The target was human histone deacetylase 6.

Target sequence: GPTPLPWCPHLVAVCPIPAAGLDVTQPCGDCGTIQENWVCLSCYQVYCGRYINGHMLQHHGNSGHPLVLSYIDLSAWCYYCQAYVHHQALLDVKNIAHQNKFGEDMPHPH

Starting nanobody, numbered sequentially along the chain: QVQLVESGGGLVQAGGSLRLSCAASESLSRFIRMGWFRQAPGPEREFVATISIRLGNTYYRNSVKGRFTISRDNAKNTVYLQMNNMKPEDTAVYYCAAYRYPAGNPNEVEDYWGQGTQVTVSS

In silico complex, binder last:
């Protein structure tokens, strides 16, 4: 995929990771799908992507929160910049999501 | 083939309780998450409750929080939905769903569904 931007002005809106951590299998807060969900990096609510029911885009529209992390491939997207972003400020949240996703995988998931 | 068989549906009066069961043909450990959806007369199947198999994390539709409880029994390969203080708007066909990562590909989610069990709440 495209090379992410190394910075974006909306990184200031990234909030601390919840003490309870992340659950990459958390369902969309609106429709309950576990397909193609994202977590909002400002409020940590979880919603599905545009190819499912588009509830994270709706959340962005309602809240103005700019940055979301994919629970599929752990890429971060900024709605205002319309670009993927990777920056040191995102390393902790990506590492926690990675640990949750792959620490729970069996060597041959079914 | 993965098979999910729901049971426990029926007729209940408002304020009453029912317990749904979903028996899986495989060990629950083969799934990352299981849950319940329902479909009333109308076009859309709506989320009700879900539980992650490994950690037991639960999530509920807002309208059922405090009334419904999802749980699992790994020894019986079964997921349960305890439905208390039931209301006429809970009337629907309830479907069990199970999810897993297909064969070494954690970037996809494979879903499996039961045939459904009717729940009817009379006033």

All structures and outcomes here were computed, not measured, with each effect coming from a comparison of predicted interfaces.

With N107S, in CDR3, the predicted affinity of the binder for the target fell. In the starting design, binder N107 lay against I72 in a loop of the target. Serine is shorter and lacks the amide, so it may have failed to reach that side chain, although the mutant could not be placed reliably enough to tell. The starting design remained the incumbent.

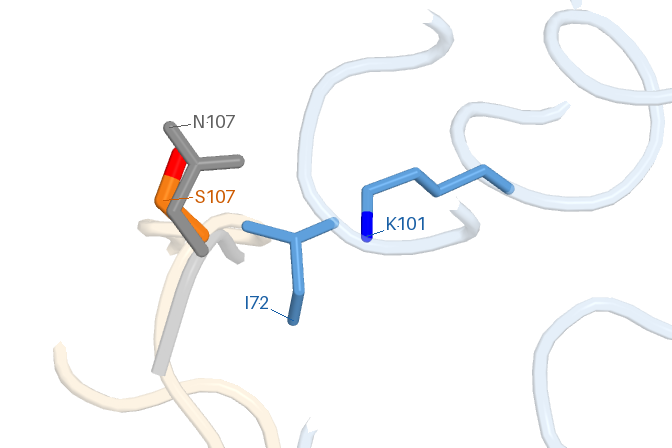
N107S beside target I72 and K101, with the old side chain in gray, the new one in orange and the target's residues in blue. The close-ups each come from a single predicted structure, whose polar contacts are dashed; the description keeps to bonds found in a majority of the models.

Once Y101W was introduced into CDR3, the nanobody became a much weaker binder in the prediction. Binder Y101 had only grazed target V24, T25, K101 and D105, and the tryptophan mutant had no dependable binding position. Such light contacts did not explain so large a loss, though the site may have been particular about the shape or the hydroxyl of tyrosine.

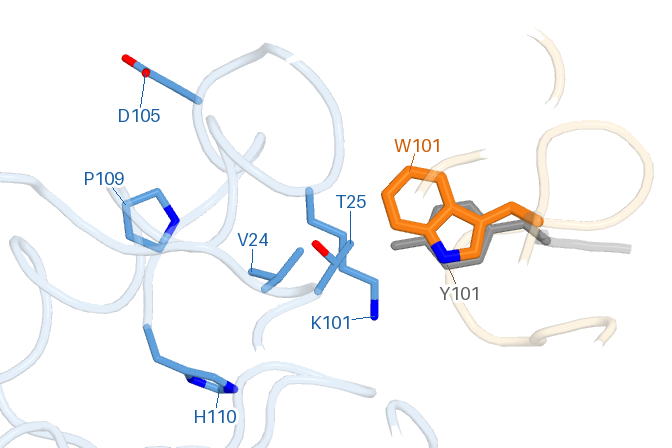
Y101W, with target V24, T25, K101 and D105 around it.

Predicted binding with Y59W, in CDR2, worsened sharply. Binder Y59 had hydrogen-bonded to target D23 while resting on target Q26 and P27. Tryptophan keeps an aromatic face, but it is bulkier and has no hydroxyl, so it probably could not serve the aspartate and the neighbouring proline at the same time. How this mutant sat on the target was left uncertain.

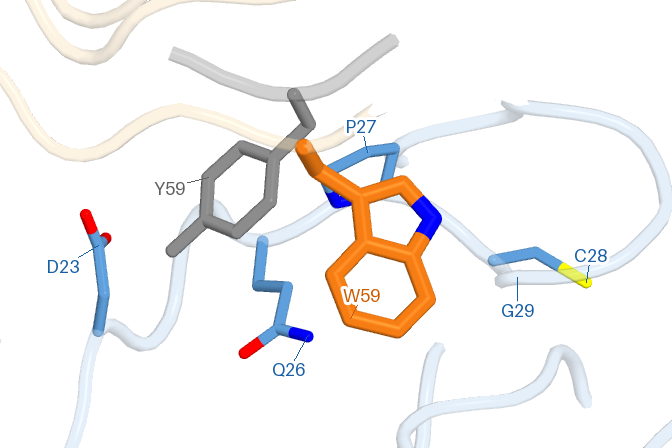
Y59W next to target D23, Q26 and P27.

Introducing Y99S into the binder greatly decreased its predicted affinity for the target. Y99, near the start of CDR3, had leaned on target I34, a hydrophobic loop residue also contacted by binder I32, R33 and V109. No trustworthy complex emerged for the serine mutant. Removing the ring plausibly left a gap in the cluster of side chains covering that isoleucine.

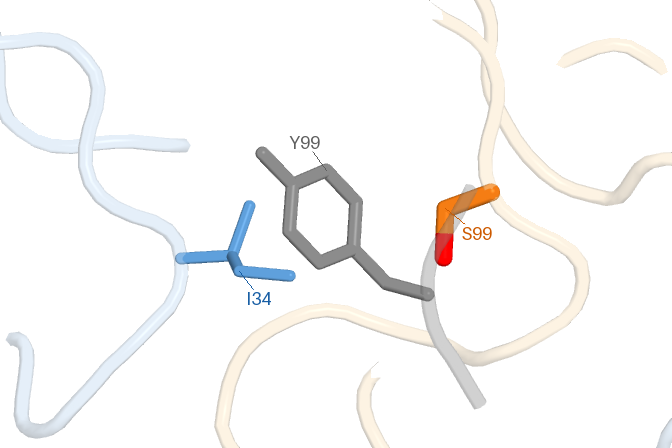
Y99S and target I34.

For this binder, R33K in CDR1 was predicted to hinder binding severely. Binder R33 had formed a salt bridge with target D23, hydrogen-bonded to the side chain and backbone of target T25, and pressed against T25 and I34. Lysine preserved the positive charge, yet the mutant found no convincing placement. The likely requirement was arginine's flat guanidinium group, which can donate hydrogen bonds across a wider span than a lysine amine.

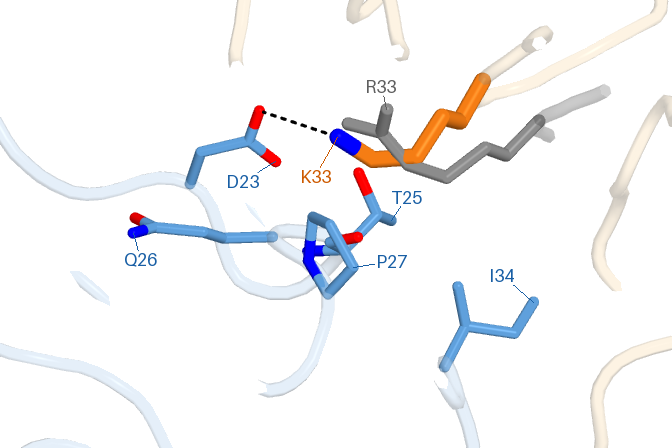
R33K among target D23, T25 and I34.

With Y59R, the computed affinity of the binder for the target fell steeply. An arginine in this CDR2 position could in principle pair with target D23, the hydrogen-bond partner of the tyrosine, but the prediction gave no reliable arrangement to support that. The change traded a rigid ring lying on target Q26 and P27 for a flexible chain, and a complementary charge apparently could not make up for it.

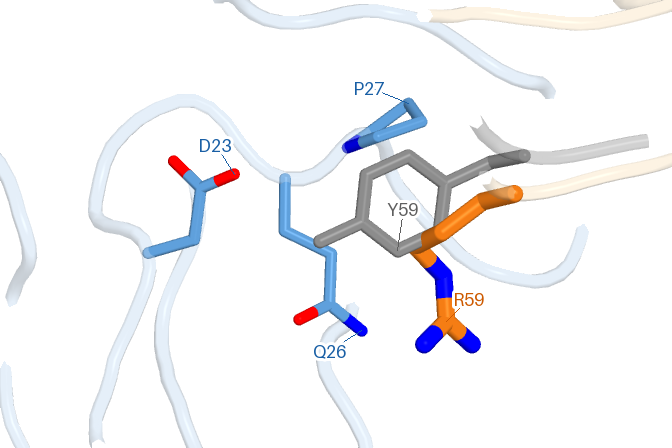
Y59R facing target D23, Q26 and P27.

Once R54N was introduced into CDR2, the design became a weaker predicted binder. Binder R54 had lain against target E104, just beyond a helix, without forming a salt bridge. Asparagine is shorter and neutral, so it may have given up both reach and a general attraction to this acidic stretch. The mutant's position on the target was too uncertain to check that idea.

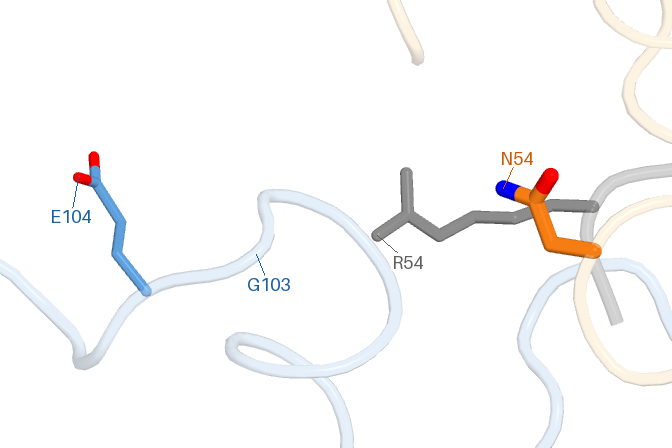
R54N near target G103 and E104.

Modelled binding with Y101L worsened greatly. Leucine offered a smaller, nonaromatic side chain where binder Y101 had brushed target V24, T25, K101 and D105, and the complex was again poorly defined. Since tryptophan had also fared badly, neither extra bulk nor plain hydrophobicity seemed to suit the position. The tyrosine may have helped to hold CDR3 in shape, something its target contacts alone could not show.

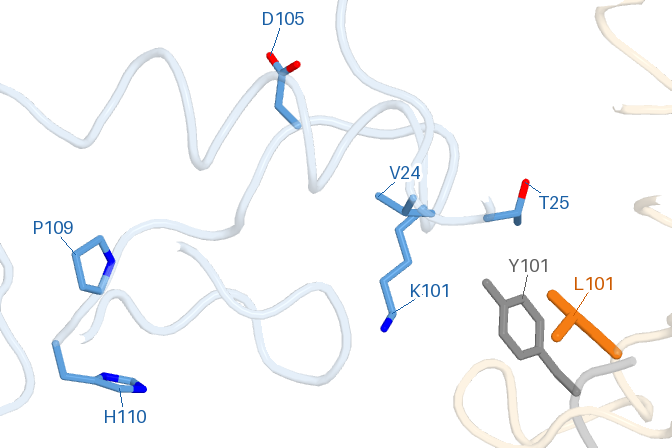
Y101L in the vicinity of target V24, T25, K101 and D105.

Introducing D111E into the binder increased its predicted affinity for the target. D111, near the end of CDR3, had made only glancing contact with target Q35, whereas E111 hydrogen-bonded to that glutamine and lay against it. Both side chains carry the same charge, so the gain probably came from the extra methylene, which brought the carboxylate within reach of the amide. This mutant became the incumbent, and D111E was carried forward.

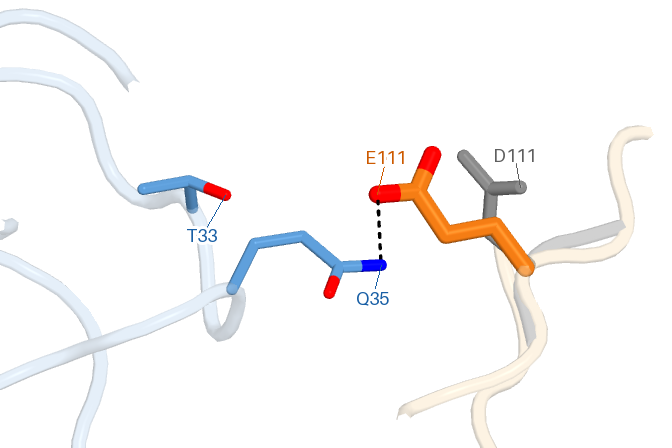
D111E alongside target T33 and Q35.

For the binder now carrying E111, Y59R was predicted to hinder binding heavily, as it had in the starting design. The incumbent's Y59 still hydrogen-bonded to target D23 and covered Q26 and P27, and the arginine mutant again lacked a credible binding mode. The added bond to target Q35 evidently did not make the CDR2 tyrosine dispensable.

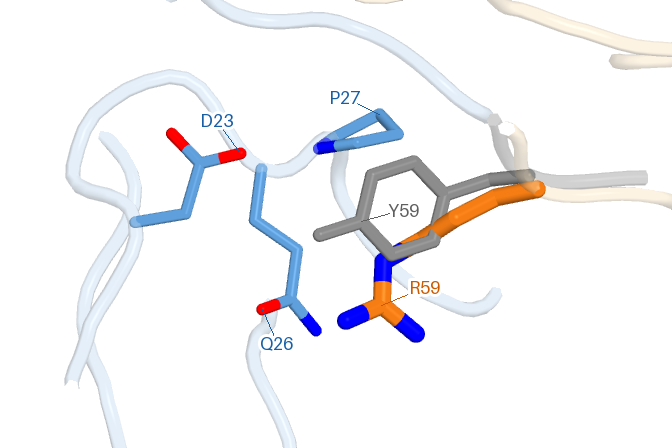
Y59R shown with target D23, Q26 and P27.

With R33K, the predicted affinity fell far below that of the D111E incumbent. The change again removed the arginine that paired with target D23, bonded to T25 and touched I34, and the lysine's own contacts could not be established. The same result in both backgrounds strengthened the inference that this target loop needed the geometry of arginine as well as its charge.

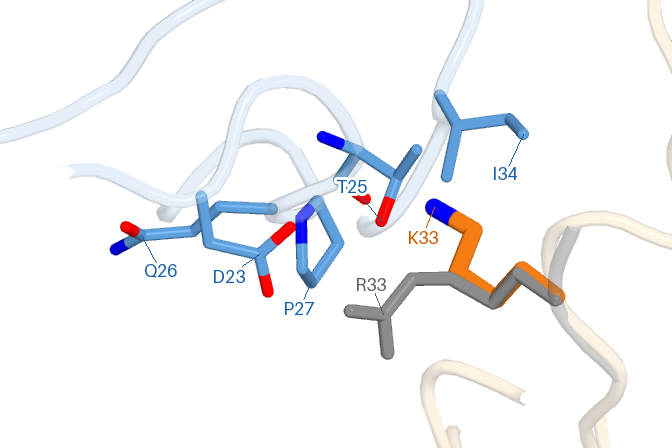
R33K laid onto the earlier design's pose, with target D23, T25 and I34.

Once Y99R was introduced, the nanobody was expected to be a far weaker binder than the incumbent. Unlike the serine tried earlier, arginine is long enough to span the space that binder Y99 filled against target I34, but this mutant could not be positioned with confidence either. Length alone seemed insufficient, and a charged tip is a poor partner for an isoleucine.

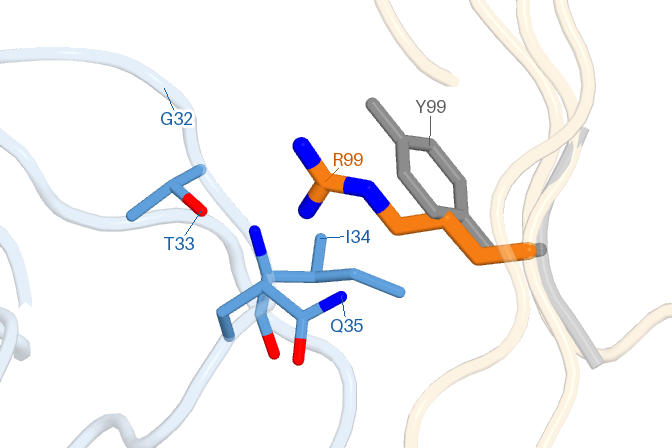
Y99R superimposed on the earlier design's pose, near target G32, T33, I34 and Q35.

Computed binding with Y59L worsened markedly. Leucine could offer a hydrophobic surface to target P27, but it has neither the flat ring of binder Y59 nor any side-chain group able to hydrogen-bond to target D23. Its placement remained unresolved. Taken with tryptophan and arginine, it suggested that the site depended on tyrosine's particular combination of ring and hydroxyl.

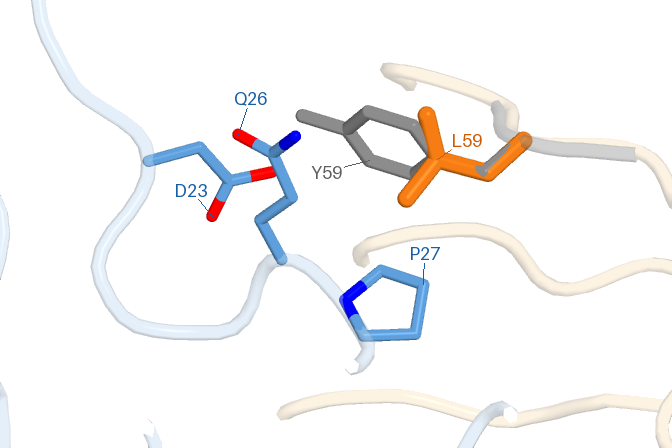
Y59L overlaid on the earlier design's pose, beside target D23, Q26 and P27.

Introducing V109I into CDR3 increased the binder's modelled affinity for the target. Binder V109 had nestled against target I34 and Q35, with its backbone hydrogen-bonded to Q35, and I109 kept all of these interactions. No new partner accounted for the gain. Isoleucine retains valine's branching near the backbone and adds a carbon, so it may simply have filled the same space more snugly. The mutant, carrying both D111E and V109I, became the incumbent.

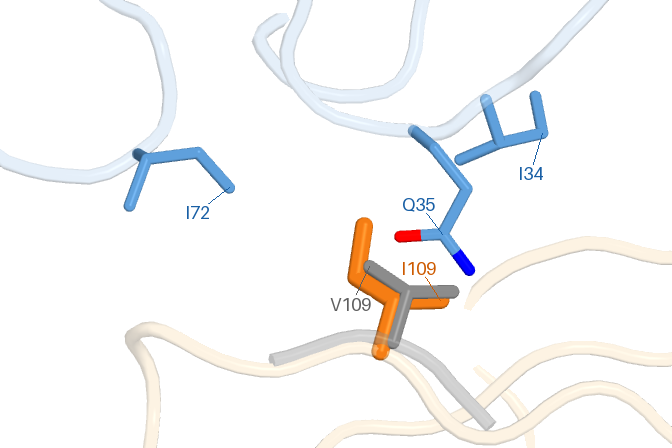
V109I with target I34, Q35 and I72.

For this binder, Y99I was predicted to hinder binding strongly. Isoleucine is a reasonable chemical match for target I34, on which binder Y99 rested, but the mutant yielded no well-defined complex. Small polar, long charged and branched hydrophobic replacements had now all done badly here. The simplest reading was that the position needed the broad aromatic face of the tyrosine.

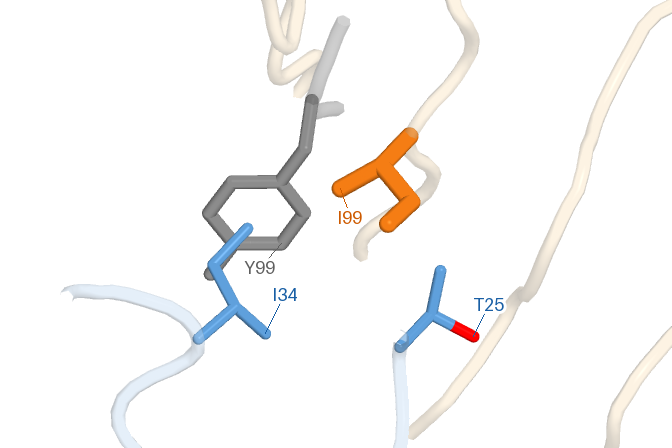
Y99I close to target T25 and I34.

With P106R, the predicted affinity stayed about where it was. Binder P106, in CDR3, had hydrogen-bonded through its backbone to target K101 and sat against F102, both in a helix. R106 preserved those interactions and added a hydrogen bond to the backbone of target K101. Any benefit from that bond may have been offset by the loss of proline's rigidity. The incumbent kept its proline.

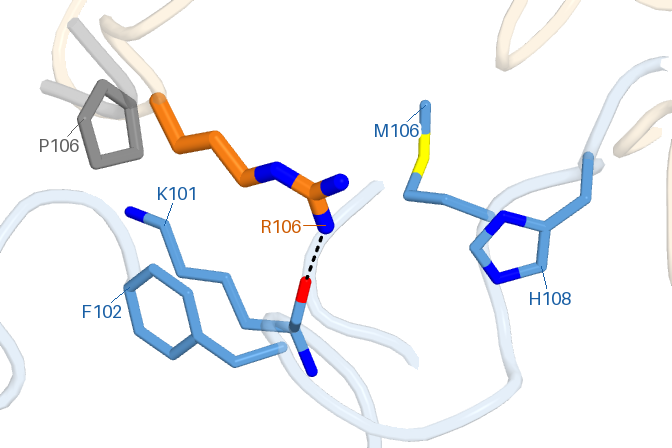
P106R by target K101, F102, M106 and H108.

Once N107S was introduced into the incumbent, it became a weaker predicted binder, as the starting design had. This time the mutant's contacts could be read: binder S107 only skimmed target I72, against which N107 had been seated. That supported the idea that serine was too short. The incumbent also had a hydrogen bond from binder Y59 to target Q26, which disappeared in the mutant, though its share in the loss was unclear.

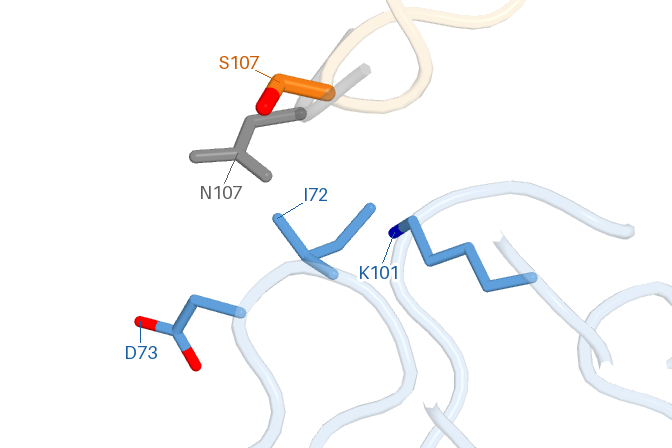
N107S together with target I72, D73 and K101.

Predicted binding with R54E worsened drastically. In the incumbent, binder R54 only just reached target N100, and E54 made no consistent contact with the target. Elsewhere, binder N107 left target I72 and hydrogen-bonded to target K101. The direct contacts at position 54 were too slight to explain the outcome. Repulsion from the acidic target residues E104 and D105 was a possible cause, and would fit a plain loss on removing the positive charge and a large one on reversing it.

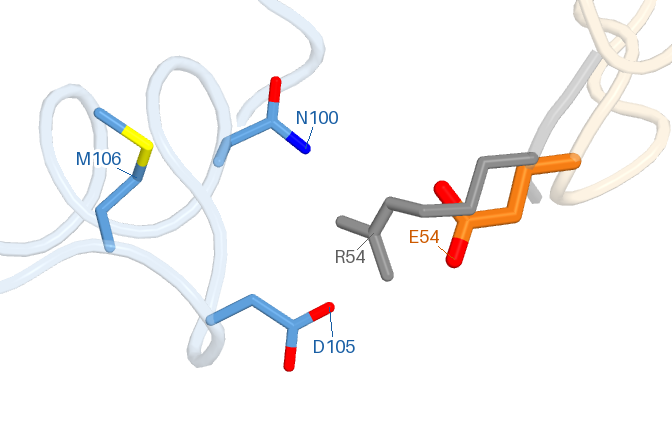
R54E with target N100, D105 and M106.

Introducing L55N into CDR2 left the binder's predicted affinity for the target essentially unchanged. Binder L55 had made marginal contact with target N100, and N55 had no lasting partner on the target, so this position probably contributed little. The hydrogen bond from binder Y59 to target Q26 was lost here too, at no apparent cost, which suggested that it was a minor interaction. The change was not kept.

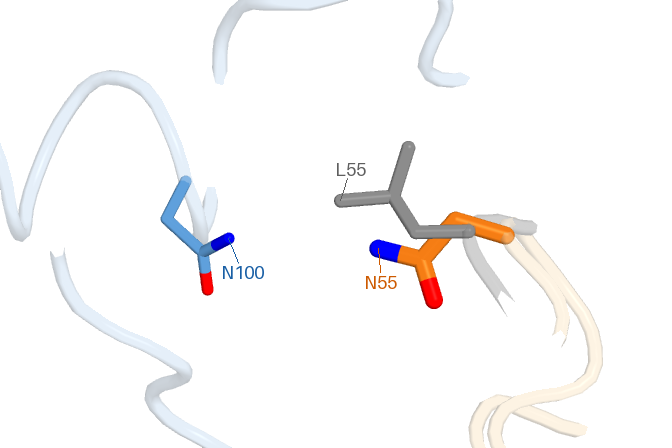
L55N and target N100.

The best design overall carried V109I and D111E. It was predicted to bind far better than the starting nanobody, with moderate confidence in the modelled interface.

Final sequence: QVQLVESGGGLVQAGGSLRLSCAASESLSRFIRMGWFRQAPGPEREFVATISIRLGNTYYRNSVKGRFTISRDNAKNTVYLQMNNMKPEDTAVYYCAAYRYPAGNPNEIEEYWGQGTQVTVSS

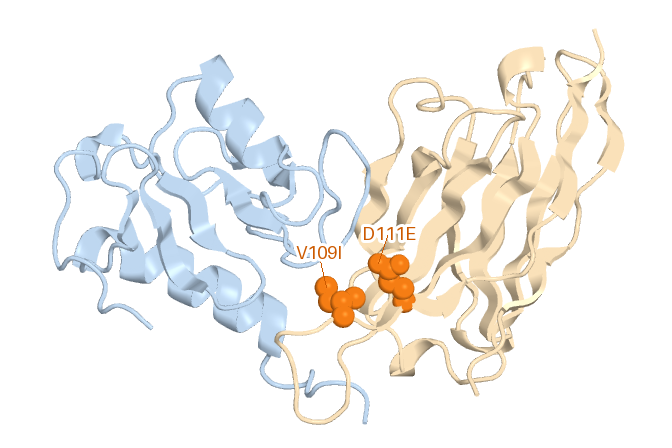
The whole final complex, with the target in pale blue, the binder in pale orange and the side chains changed by V109I and D111E as orange spheres.

The predictions favored a binder that gripped the target's loop residues from D23 to Q35 with closely matched side chains. At binder position 33 that meant arginine, for the salt bridge to target D23 and the hydrogen bonds to T25. It meant tyrosine at binder position 59, to bond to target D23 while lying on Q26 and P27, and tyrosine at position 99, to cover target I34. Tyrosine was also preferred at binder position 101, where it rested against target K101 in the final design. Binder I32, F37, F47, T50 and N57 added contacts with the same loop region, but their preferences were not tested.

The predicted gains came from lengthening a side chain by one carbon while keeping its chemistry: isoleucine at binder position 109, against target I34 and Q35, and glutamate at position 111, reaching target Q35. Away from that region, the predictions favored asparagine over serine at binder position 107, against target I72, and arginine at position 54, possibly for its charge. Binder positions 55 and 106 each tolerated the one replacement tried. The changes to avoid, by these predictions, were replacing the tyrosines at 59, 99 or 101, treating lysine as a stand-in for R33, shortening N107, and removing or, above all, reversing the charge of R54.